# Refining a Minibinder Against an FtsJ-Domain Methyltransferase

The target was a bacterial ribosomal RNA methyltransferase FtsJ domain-containing protein, possibly one domain of a longer chain. Enzymes of this family transfer methyl groups to RNA.

Target sequence: MGNFVSRAGEKLAFAIKKFNISVNGLVCADFGSSTGGFVDCLLQNGAKKVYAVEVGYGTLDWKLRNDKRVIVMERTNAMHVTLPEKVDFISIDVGWTKQKLILPNAFANLKDGGKIISLVKPHYEAGKARLQVDEVEKVVQVVREDIERLGGKVIDIVESPILGGKAKNREFLAFIVKE

The binder was a 68-residue minibinder.

Starting binder sequence: MPSYRYFEFLKQIGDDLYRGFFFVNLDSDDFEVSALQVDSDDDDDEDDDVLYELAKEAKAVVEFLRSR

Predicted structure:
Amino acid sequence: MGNFVSRAGEKLAFAIKKFNISVNGLVCADFGSSTGGFVDCLLQNGAKKVYAVEVGYGTLDWKLRNDKRVIVMERTNAMHVTLPEKVDFISIDVGWTKQKLILPNAFANLKDGGKIISLVKPHYEAGKARLQVDEVEKVVQVVREDIERLGGKVIDIVESPILGGKAKNREFLAFIVKE
Amino acid sequence: MPSYRYFEFLKQIGDDLYRGFFFVNLDSDDFEVSALQVDSDDDDDEDDDVLYELAKEAKAVVEFLRSR
Repeated sequence: MGNFVSRAGEKLAFAIKKFNISVNGLVCADFGSSTGGFVDCLLQNGAKKVYAVEVGYGTLDWKLRNDKRVIVMERTNAMHVTLPEKVDFISIDVGWTKQKLILPNAFANLKDGGKIISLVKPHYEAGKARLQVDEVEKVVQVVREDIERLGGKVIDIVESPILGGKAKNREFLAFIVKE
Repeated sequence: MPSYRYFEFLKQIGDDLYRGFFFVNLDSDDFEVSALQVDSDDDDDEDDDVLYELAKEAKAVVEFLRSR
């Protein structure tokens, strides 16, 4: 596993290894691509095609923008996008928003039996700058319940060993399958 | 249909300049915001402290627009 255009790629690489997921030869989408750490990780793991969905504009690293396997979808809200095809795998690292708002549209763009790895940020879910230790666990449990209520099957949720750049908040990686 | 608005802005935080991007829903507190540091060679694309501050600004924009 090589260097990624962003350290965020290391979070997805950890999840792919931890959950024993293969994206080799798969058509994937990345919701919240930013500079492209997750996109880069998917490509290095053998994805055939990656739809890079990003609310911003001009954020994706030039290397990835010029990769023929990457379909750039900027100024695009992941909560409402309709991809040109249903995909096998979706990675999610959107900005300040809640899992329950993004996941319905992720499921709509996902093939039956398709897989999701979503980066859960408990303070985003709670709308707070900081959470106490017991609050984090409660928020993660609420997120799990929300996912199941939406029809997703939560296979596992693990704490990310990697903190964001300047951020100090705990993050979690959720492995979800569309039922 | 949800009433979404899209915004881009520049924000100076200390010595660092950020481009912020957000969609807001005028009918709820739900929104998405992200940011990219413009003037850095840092390969870290996540900064929760910046995103939290930008989320507060997005909320203020929503409150202003609702009050019109």

## The site and the starting point

The part of the target considered here is mixed in character. Val55, Met79, Val94 and Trp96 offer nonpolar surface; Arg7, Lys11, Lys121, Lys128, Arg130 and Lys166 carry positive charge; Glu54 and Glu171 are acidic. The binder has three strands, a loop rich in aspartate (residues 39 to 47), and a helix that follows it.

Structures and outcomes alike are computed, not measured: each verdict on binding reflects how favorably a structure prediction model judged the interface. Every design was built from the incumbent, the best design so far. The starting design had no reliable modelled pose, so its contacts cannot be described.

## Phenylalanine for Tyr18, aspartate for Phe21, tyrosine for Phe23, lysine for Glu32

The first design made four changes in the binder's strands: phenylalanine in place of Tyr18, aspartate in place of Phe21, tyrosine in place of Phe23 and lysine in place of Glu32. The old contacts were unknown.

The binder bearing these changes was predicted to underperform the incumbent, which stayed as it was. The new pose was no more reliable, so the contacts offer no explanation.

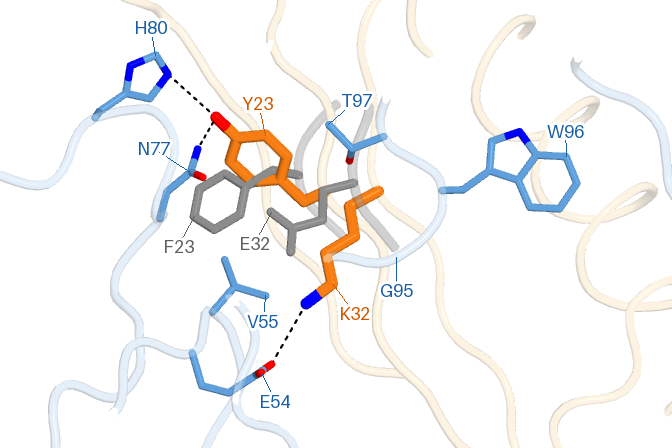
Lysine in place of Glu32 and tyrosine in place of Phe23, near target residues Glu54, Val55, Asn77, His80, Gly95, Trp96 and Thr97; the old side chains are gray, the new ones orange and the target's residues blue. Only one of the repeated predictions is pictured each time, with dashes for its possible hydrogen bonds; a bond that most other predictions lack is treated as absent in the text.

## Glutamine for Met1, glutamate for Tyr4, leucine for Glu32, phenylalanine for Tyr52

The next design placed glutamine in place of Met1 at the chain's start, glutamate in place of Tyr4 in strand 1, leucine in place of Glu32 in strand 3 and phenylalanine in place of Tyr52 in the helix. Again, the old contacts were unknown.

Binding after these changes was computed to be better than the incumbent's, and all four were carried forward. Leu32 now packed on the target's Val55, Asn77, Ala78, Met79, Val94 and Thr97, Glu4 hydrogen-bonded to Asn77, and Phe52 lay against Trp96. Gln1 made no lasting contact. Leucine probably suits this largely nonpolar patch better than a charged glutamate, but the four effects cannot be separated.

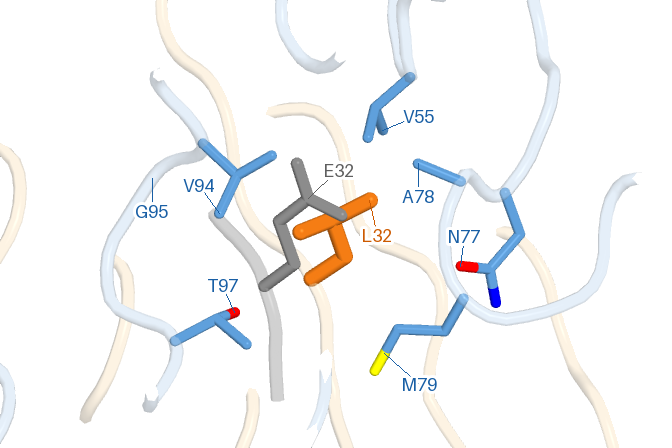
Leucine in place of Glu32, near target residues Val55, Asn77, Ala78, Met79, Val94, Gly95 and Thr97.

## Phenylalanine for Val33

This design made one change, phenylalanine in place of Val33 in strand 3. The valine had packed on the target's Gly95 and Trp96.

Think of this change as a large predicted upgrade to binding; it was kept. Phe33 still packed on Trp96, and binder Asp30 and Asp42 gained hydrogen bonds to the target's His80 and Ser6. A likely reason is that a larger, aromatic side chain offers Trp96 more surface.

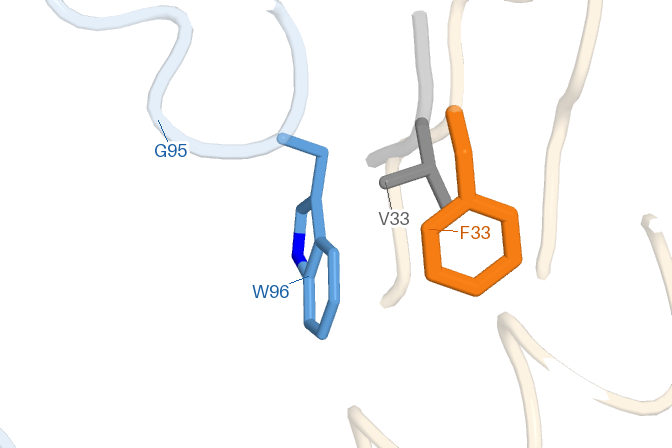
Phenylalanine in place of Val33, near target residues Gly95 and Trp96.

## Tryptophan for Phe21

Here tryptophan stood in place of Phe21 in strand 2. The phenylalanine had packed on the target's Val55, Gly56 and Thr59.

In the tryptophan variant, the binder's hold on the target was predicted to be stronger, and the change was kept. Trp21 packed on the same three residues, while binder Tyr6 gained a side-chain hydrogen bond to the backbone of Val55. The larger aromatic surface may account for the gain.

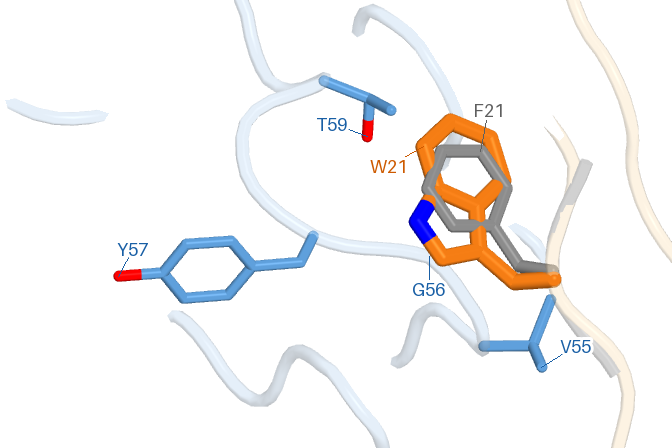
Tryptophan in place of Phe21, near target residues Val55, Gly56, Tyr57 and Thr59.

## Phenylalanine for Trp21, valine for Phe33, alanine for Val50, tyrosine for Phe52

Two of these four changes restored earlier residues: phenylalanine in place of Trp21 and valine in place of Phe33. The others, in the helix, were alanine in place of Val50 and tyrosine in place of Phe52. Trp21 had packed on Val55, Gly56 and Thr59, and Phe33 on Trp96. Val50 had no lasting contact, while Phe52 had packed on Trp96, His123, Tyr124, Gly127, Lys128 and Ala129.

Carrying these changes, the binder was predicted to bind far worse than the incumbent, which was retained. Tyr52 kept only Trp96, Lys128 and Ala129, and the hydrogen bonds from Tyr6, Asp30 and Asp42 disappeared. Reduced aromatic bulk at 21 and 33 probably contributed, though the set leaves each share unknown.

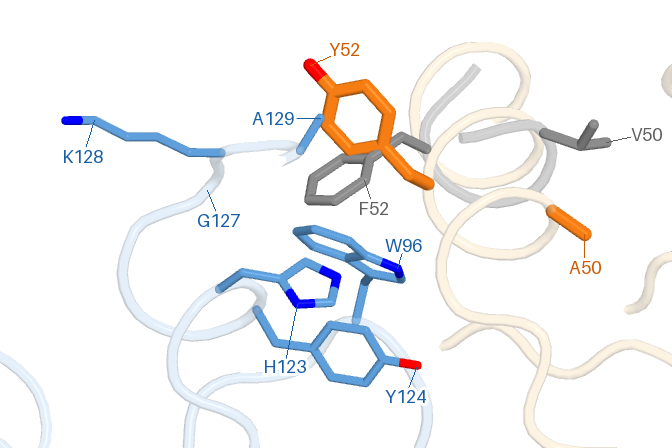
Tyrosine in place of Phe52 and alanine in place of Val50, near target residues Trp96, His123, Tyr124, Gly127, Lys128 and Ala129.

## Threonine for Glu4, leucine for Trp21

This design put threonine in place of Glu4, which had hydrogen-bonded to the target's Asn77, and leucine in place of Trp21, which had packed on Val55, Gly56 and Thr59.

The binder bearing both changes was predicted to fall far short of the incumbent, which stood. Thr4 made no lasting contact, and Leu21 no longer reached Thr59. Losing a polar contact and an aromatic side chain together plausibly explains the drop, without showing which mattered more.

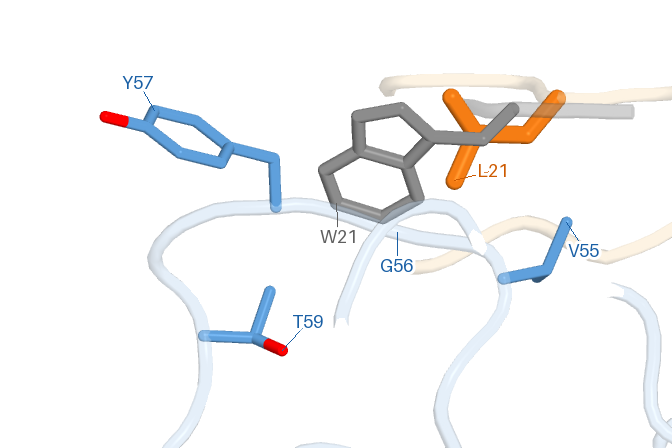
Leucine in place of Trp21, near target residues Val55, Gly56, Tyr57 and Thr59.

## Leucine for Arg19, alanine for Ser34, asparagine for Asp42, tryptophan for Asp45

Four polar positions changed: leucine in place of Arg19, alanine in place of Ser34, asparagine in place of Asp42 and tryptophan in place of Asp45. Arg19's side chain had hydrogen-bonded to the backbone of Tyr57, and Ser34 had lightly touched Glu54 and Val55. Asp42 had hydrogen-bonded to Ser6 and paired with Arg7, which Asp45 also engaged in a salt bridge.

Binding after these changes was computed to be far worse than the incumbent's, so none was kept. Leu19 and Asn42 had no lasting contact, Trp45 only grazed Lys166, and Ala34 touched what Ser34 had. Removing two negative charges beside Arg7 is a likely, though not isolated, cause.

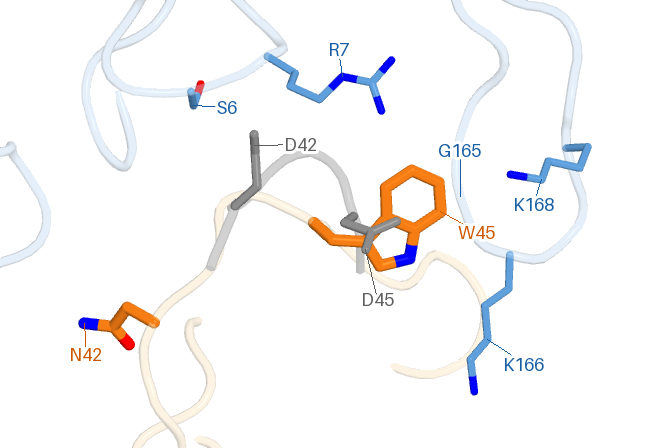
Tryptophan in place of Asp45 and asparagine in place of Asp42, near target residues Ser6, Arg7, Gly165, Lys166 and Lys168.

## Phenylalanine for Trp21, glutamate for Asp45

Phenylalanine again replaced Trp21, which packed on Val55, Gly56 and Thr59, this time alongside glutamate in place of Asp45, which held a salt bridge with Arg7.

Think of the pair as a predicted downgrade to binding; the incumbent remained. Phe21 touched the same three residues, and Glu45 bridged to both Arg7 and Lys168. Tyr6, however, lost its contacts with Val55. The smaller aromatic at 21 may be responsible, but the contacts do not settle it.

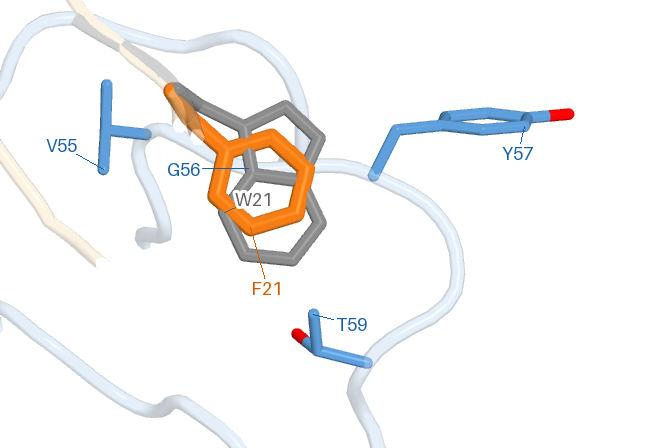
Phenylalanine in place of Trp21, near target residues Val55, Gly56, Tyr57 and Thr59.

## Isoleucine for Phe22

A single change put isoleucine in place of Phe22 in strand 2, which had made only slight contact with the target's Val55.

In the isoleucine variant, the binder's hold on the target was predicted to be weaker, and the change was dropped. Ile22 made no lasting contact, and the hydrogen bond from Phe31's backbone to Thr97 was lost. The smaller side chain may explain the missing touch, but so slight a contact hardly explains the whole result.

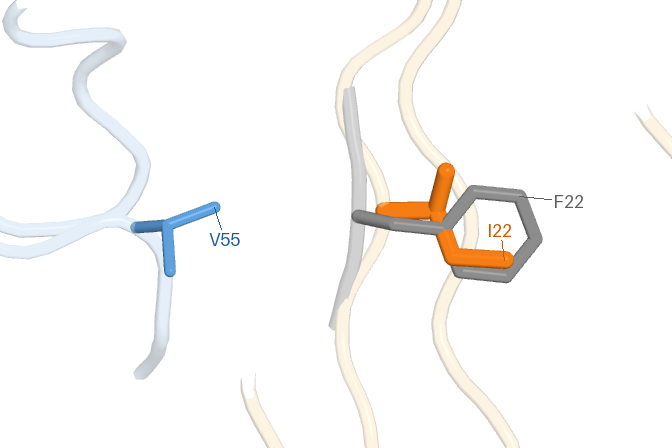
Isoleucine in place of Phe22, near target residue Val55.

## Leucine for Phe52

Leucine in place of Phe52 tested the helix position alone. The phenylalanine had packed on Trp96, His123, Tyr124, Gly127, Lys128 and Ala129.

Carrying this change, the binder was predicted to bind about as well as the incumbent, which was left unaltered. Leu52 gave up His123 and Tyr124 but kept the other four. Nonpolar bulk, rather than aromaticity, may be enough here.

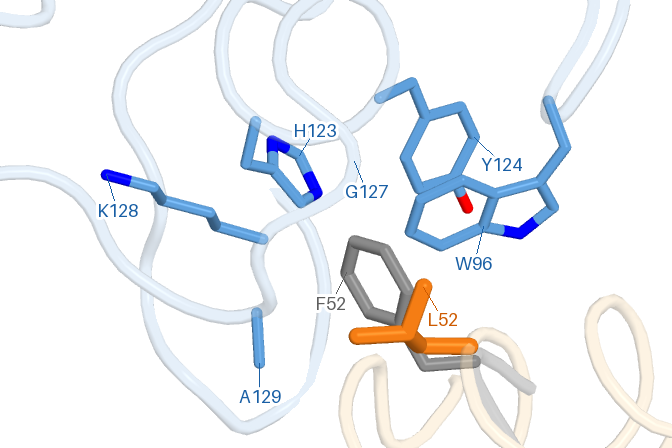
Leucine in place of Phe52, near target residues Trp96, His123, Tyr124, Gly127, Lys128 and Ala129.

## Tryptophan for Ala55

Next came tryptophan in place of Ala55, further along the helix, where the alanine had packed on Trp96.

The binder bearing tryptophan was predicted to perform about like the incumbent, and the change was not adopted. Trp55 still packed on Trp96 and added a hydrogen bond to its backbone, while Arg19 and Phe31 lost theirs to Tyr57 and Thr97. Those gains and losses may have offset one another.

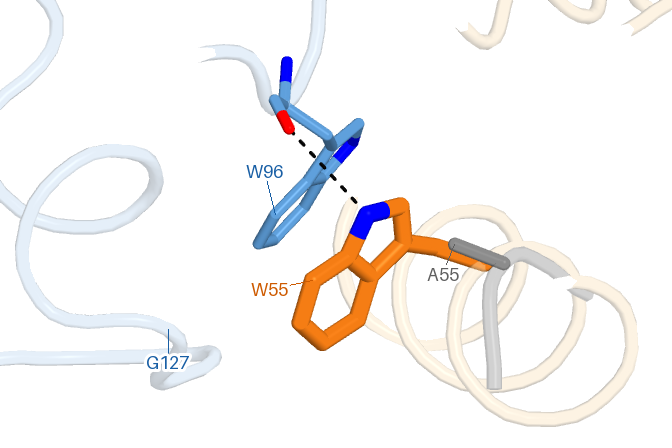
Tryptophan in place of Ala55, near target residues Trp96 and Gly127.

## Glutamine for Leu32, arginine for Glu46

This design paired glutamine in place of Leu32 with arginine in place of Glu46 in the acidic loop. Leu32 had packed on Val55, Asn77 and Thr97; Glu46 had only a backbone-to-backbone hydrogen bond with Lys166.

Binding after the two changes was computed to be better than the incumbent's, and both were carried forward. Gln32 packed on Val55, Asn77 and Met79 and hydrogen-bonded to the backbone of Ala78. Arg46 formed a salt bridge with Glu171 and a hydrogen bond to Tyr124, despite sitting near Lys11 and Lys121. The added polar contacts are a plausible reason, with credit shared between the two.

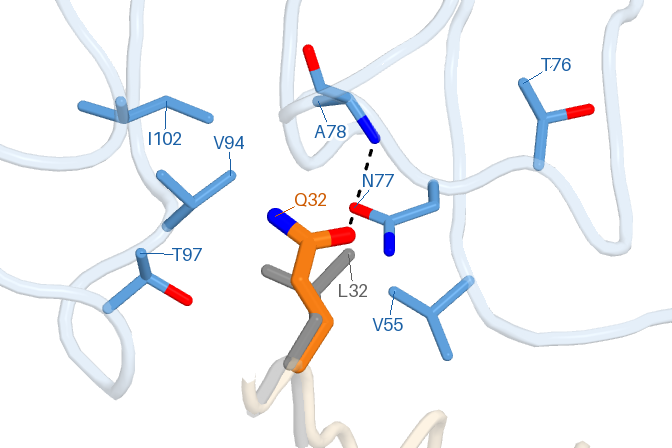
Glutamine in place of Leu32, near target residues Val55, Thr76, Asn77, Ala78, Val94, Thr97 and Ile102.

## Arginine for Tyr6, leucine for Gln32, proline for Asp43, glutamate for Asp45

Four changes followed: arginine in place of Tyr6, leucine in place of Gln32, proline in place of Asp43 and glutamate in place of Asp45. Tyr6 had packed on Val55 and Arg75 and hydrogen-bonded to the backbone of Val55. Gln32 had the contacts just described, Asp43 had hydrogen-bonded to the target's Ser6, Ser34 and Thr35, and Asp45 had bridged to Arg7.

Think of this set as a large predicted downgrade to binding; the incumbent stayed. Arg6 sat beside the like-charged Arg75, Leu32 lost the hydrogen bond to Ala78, and Pro43 kept only packing on Thr35. Glu45 bridged to Arg7 and Lys168. Lost hydrogen bonds and a repulsive charge pair probably contributed, in unknown proportions.

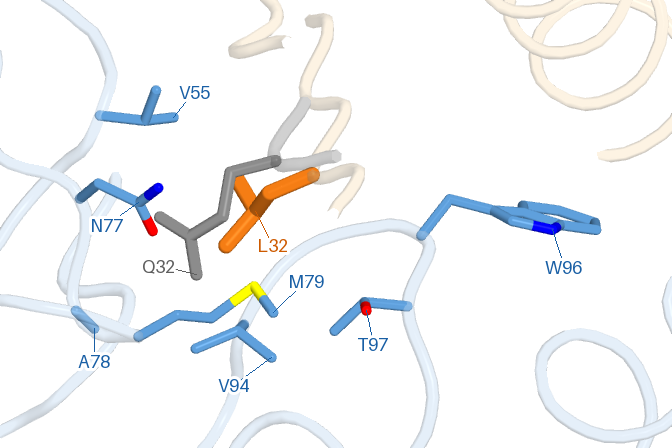
Leucine in place of Gln32, near target residues Val55, Asn77, Ala78, Met79, Val94, Trp96 and Thr97.

## Methionine for Ser34

Methionine in place of the binder's Ser34 was tried alone. The serine had hydrogen-bonded to the target's Glu54.

In the methionine variant, the binder's hold on the target was predicted to be essentially unchanged, so the incumbent was kept. Met34 packed on the target's own Ser34 and on Glu54, Val55 and Thr59. Broader packing may have made up for the lost hydrogen bond.

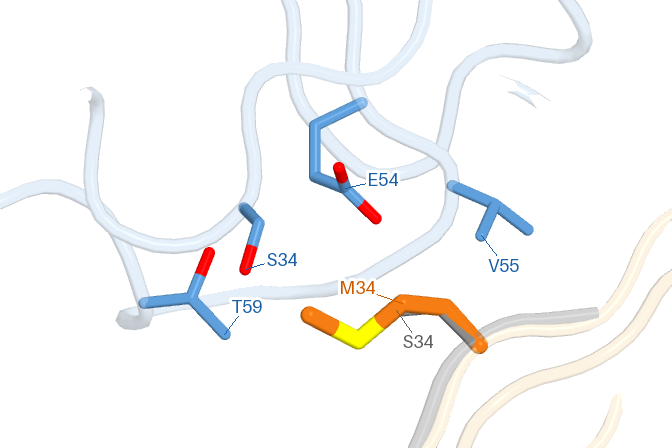
Methionine in place of the binder's Ser34, near target residues Ser34, Glu54, Val55 and Thr59.

## Glutamine for Phe23

The last design put glutamine in place of Phe23 in strand 2, which had packed on Val55, Arg75, Thr76 and Asn77.

Carrying glutamine, the binder was predicted to bind far worse than the incumbent, which stood. Gln23 kept only a hydrogen bond to the backbone of Asn77, and nearby contacts from Gln1, Glu4 and Tyr6 were lost as well. One polar contact probably could not replace the broad packing of an aromatic ring.

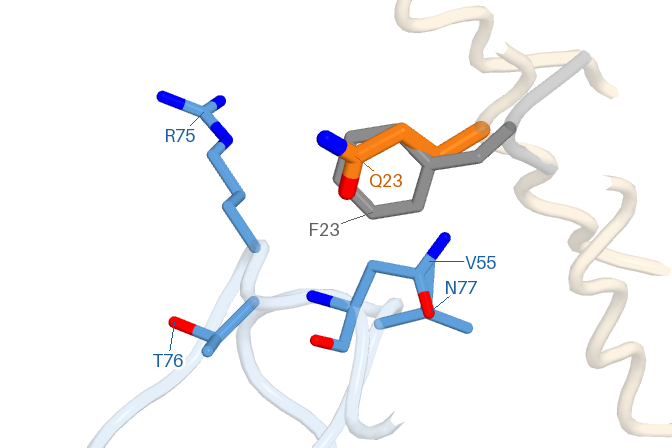
Glutamine in place of Phe23, near target residues Val55, Arg75, Thr76 and Asn77.

## The best design

The best design was therefore the one that introduced Gln32 and Arg46, on top of Gln1, Glu4, Trp21, Phe33 and Phe52. It was predicted to bind far better than the starting design, with a confidently modelled interface.

Final binder sequence: QPSERYFEFLKQIGDDLYRGWFFVNLDSDDFQFSALQVDSDDDDDRDDDVLFELAKEAKAVVEFLRSR

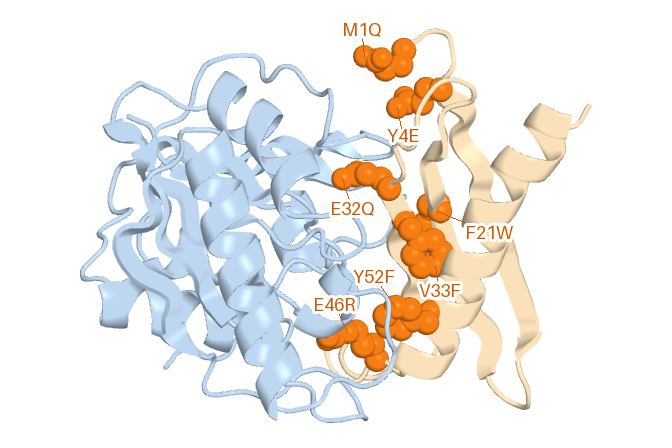
The whole final complex, with the target pale blue, the binder pale orange and the side chains that differ from the start shown as orange spheres.

## What this target wants from a binder

The predictions favor aromatic side chains at three strand positions. Phenylalanine at 33, against the target's Trp96, and tryptophan at 21, against Val55, Gly56 and Thr59, each helped when introduced alone. Phenylalanine at 23 was costly to replace with glutamine. Phe22 also appears worth keeping, though its contacts do not show why. In the helix, position 52 seems to need nonpolar bulk, and leucine served about as well as phenylalanine.

Around the target's Arg7, Ser6 and Thr35, the predictions favor keeping the acidic side chains of Asp42, Asp43 and Asp45, although their replacements were tested only in groups. Arginine at 46, within reach of Glu171, and glutamine at 32 look favorable as a pair. Leucine at 32 also appeared in an improved design, so that position is not settled. Glu4 and Tyr6 make useful-looking contacts with Asn77 and Val55, but neither was tested alone. Positions 34 and 55 tolerated larger side chains without predicted gain.

The things to avoid, on these predictions, are shrinking the aromatic side chains at 21 and 33, putting a polar one at 23, and, more tentatively, stripping negative charge from beside Arg7 or placing positive charge beside Arg75.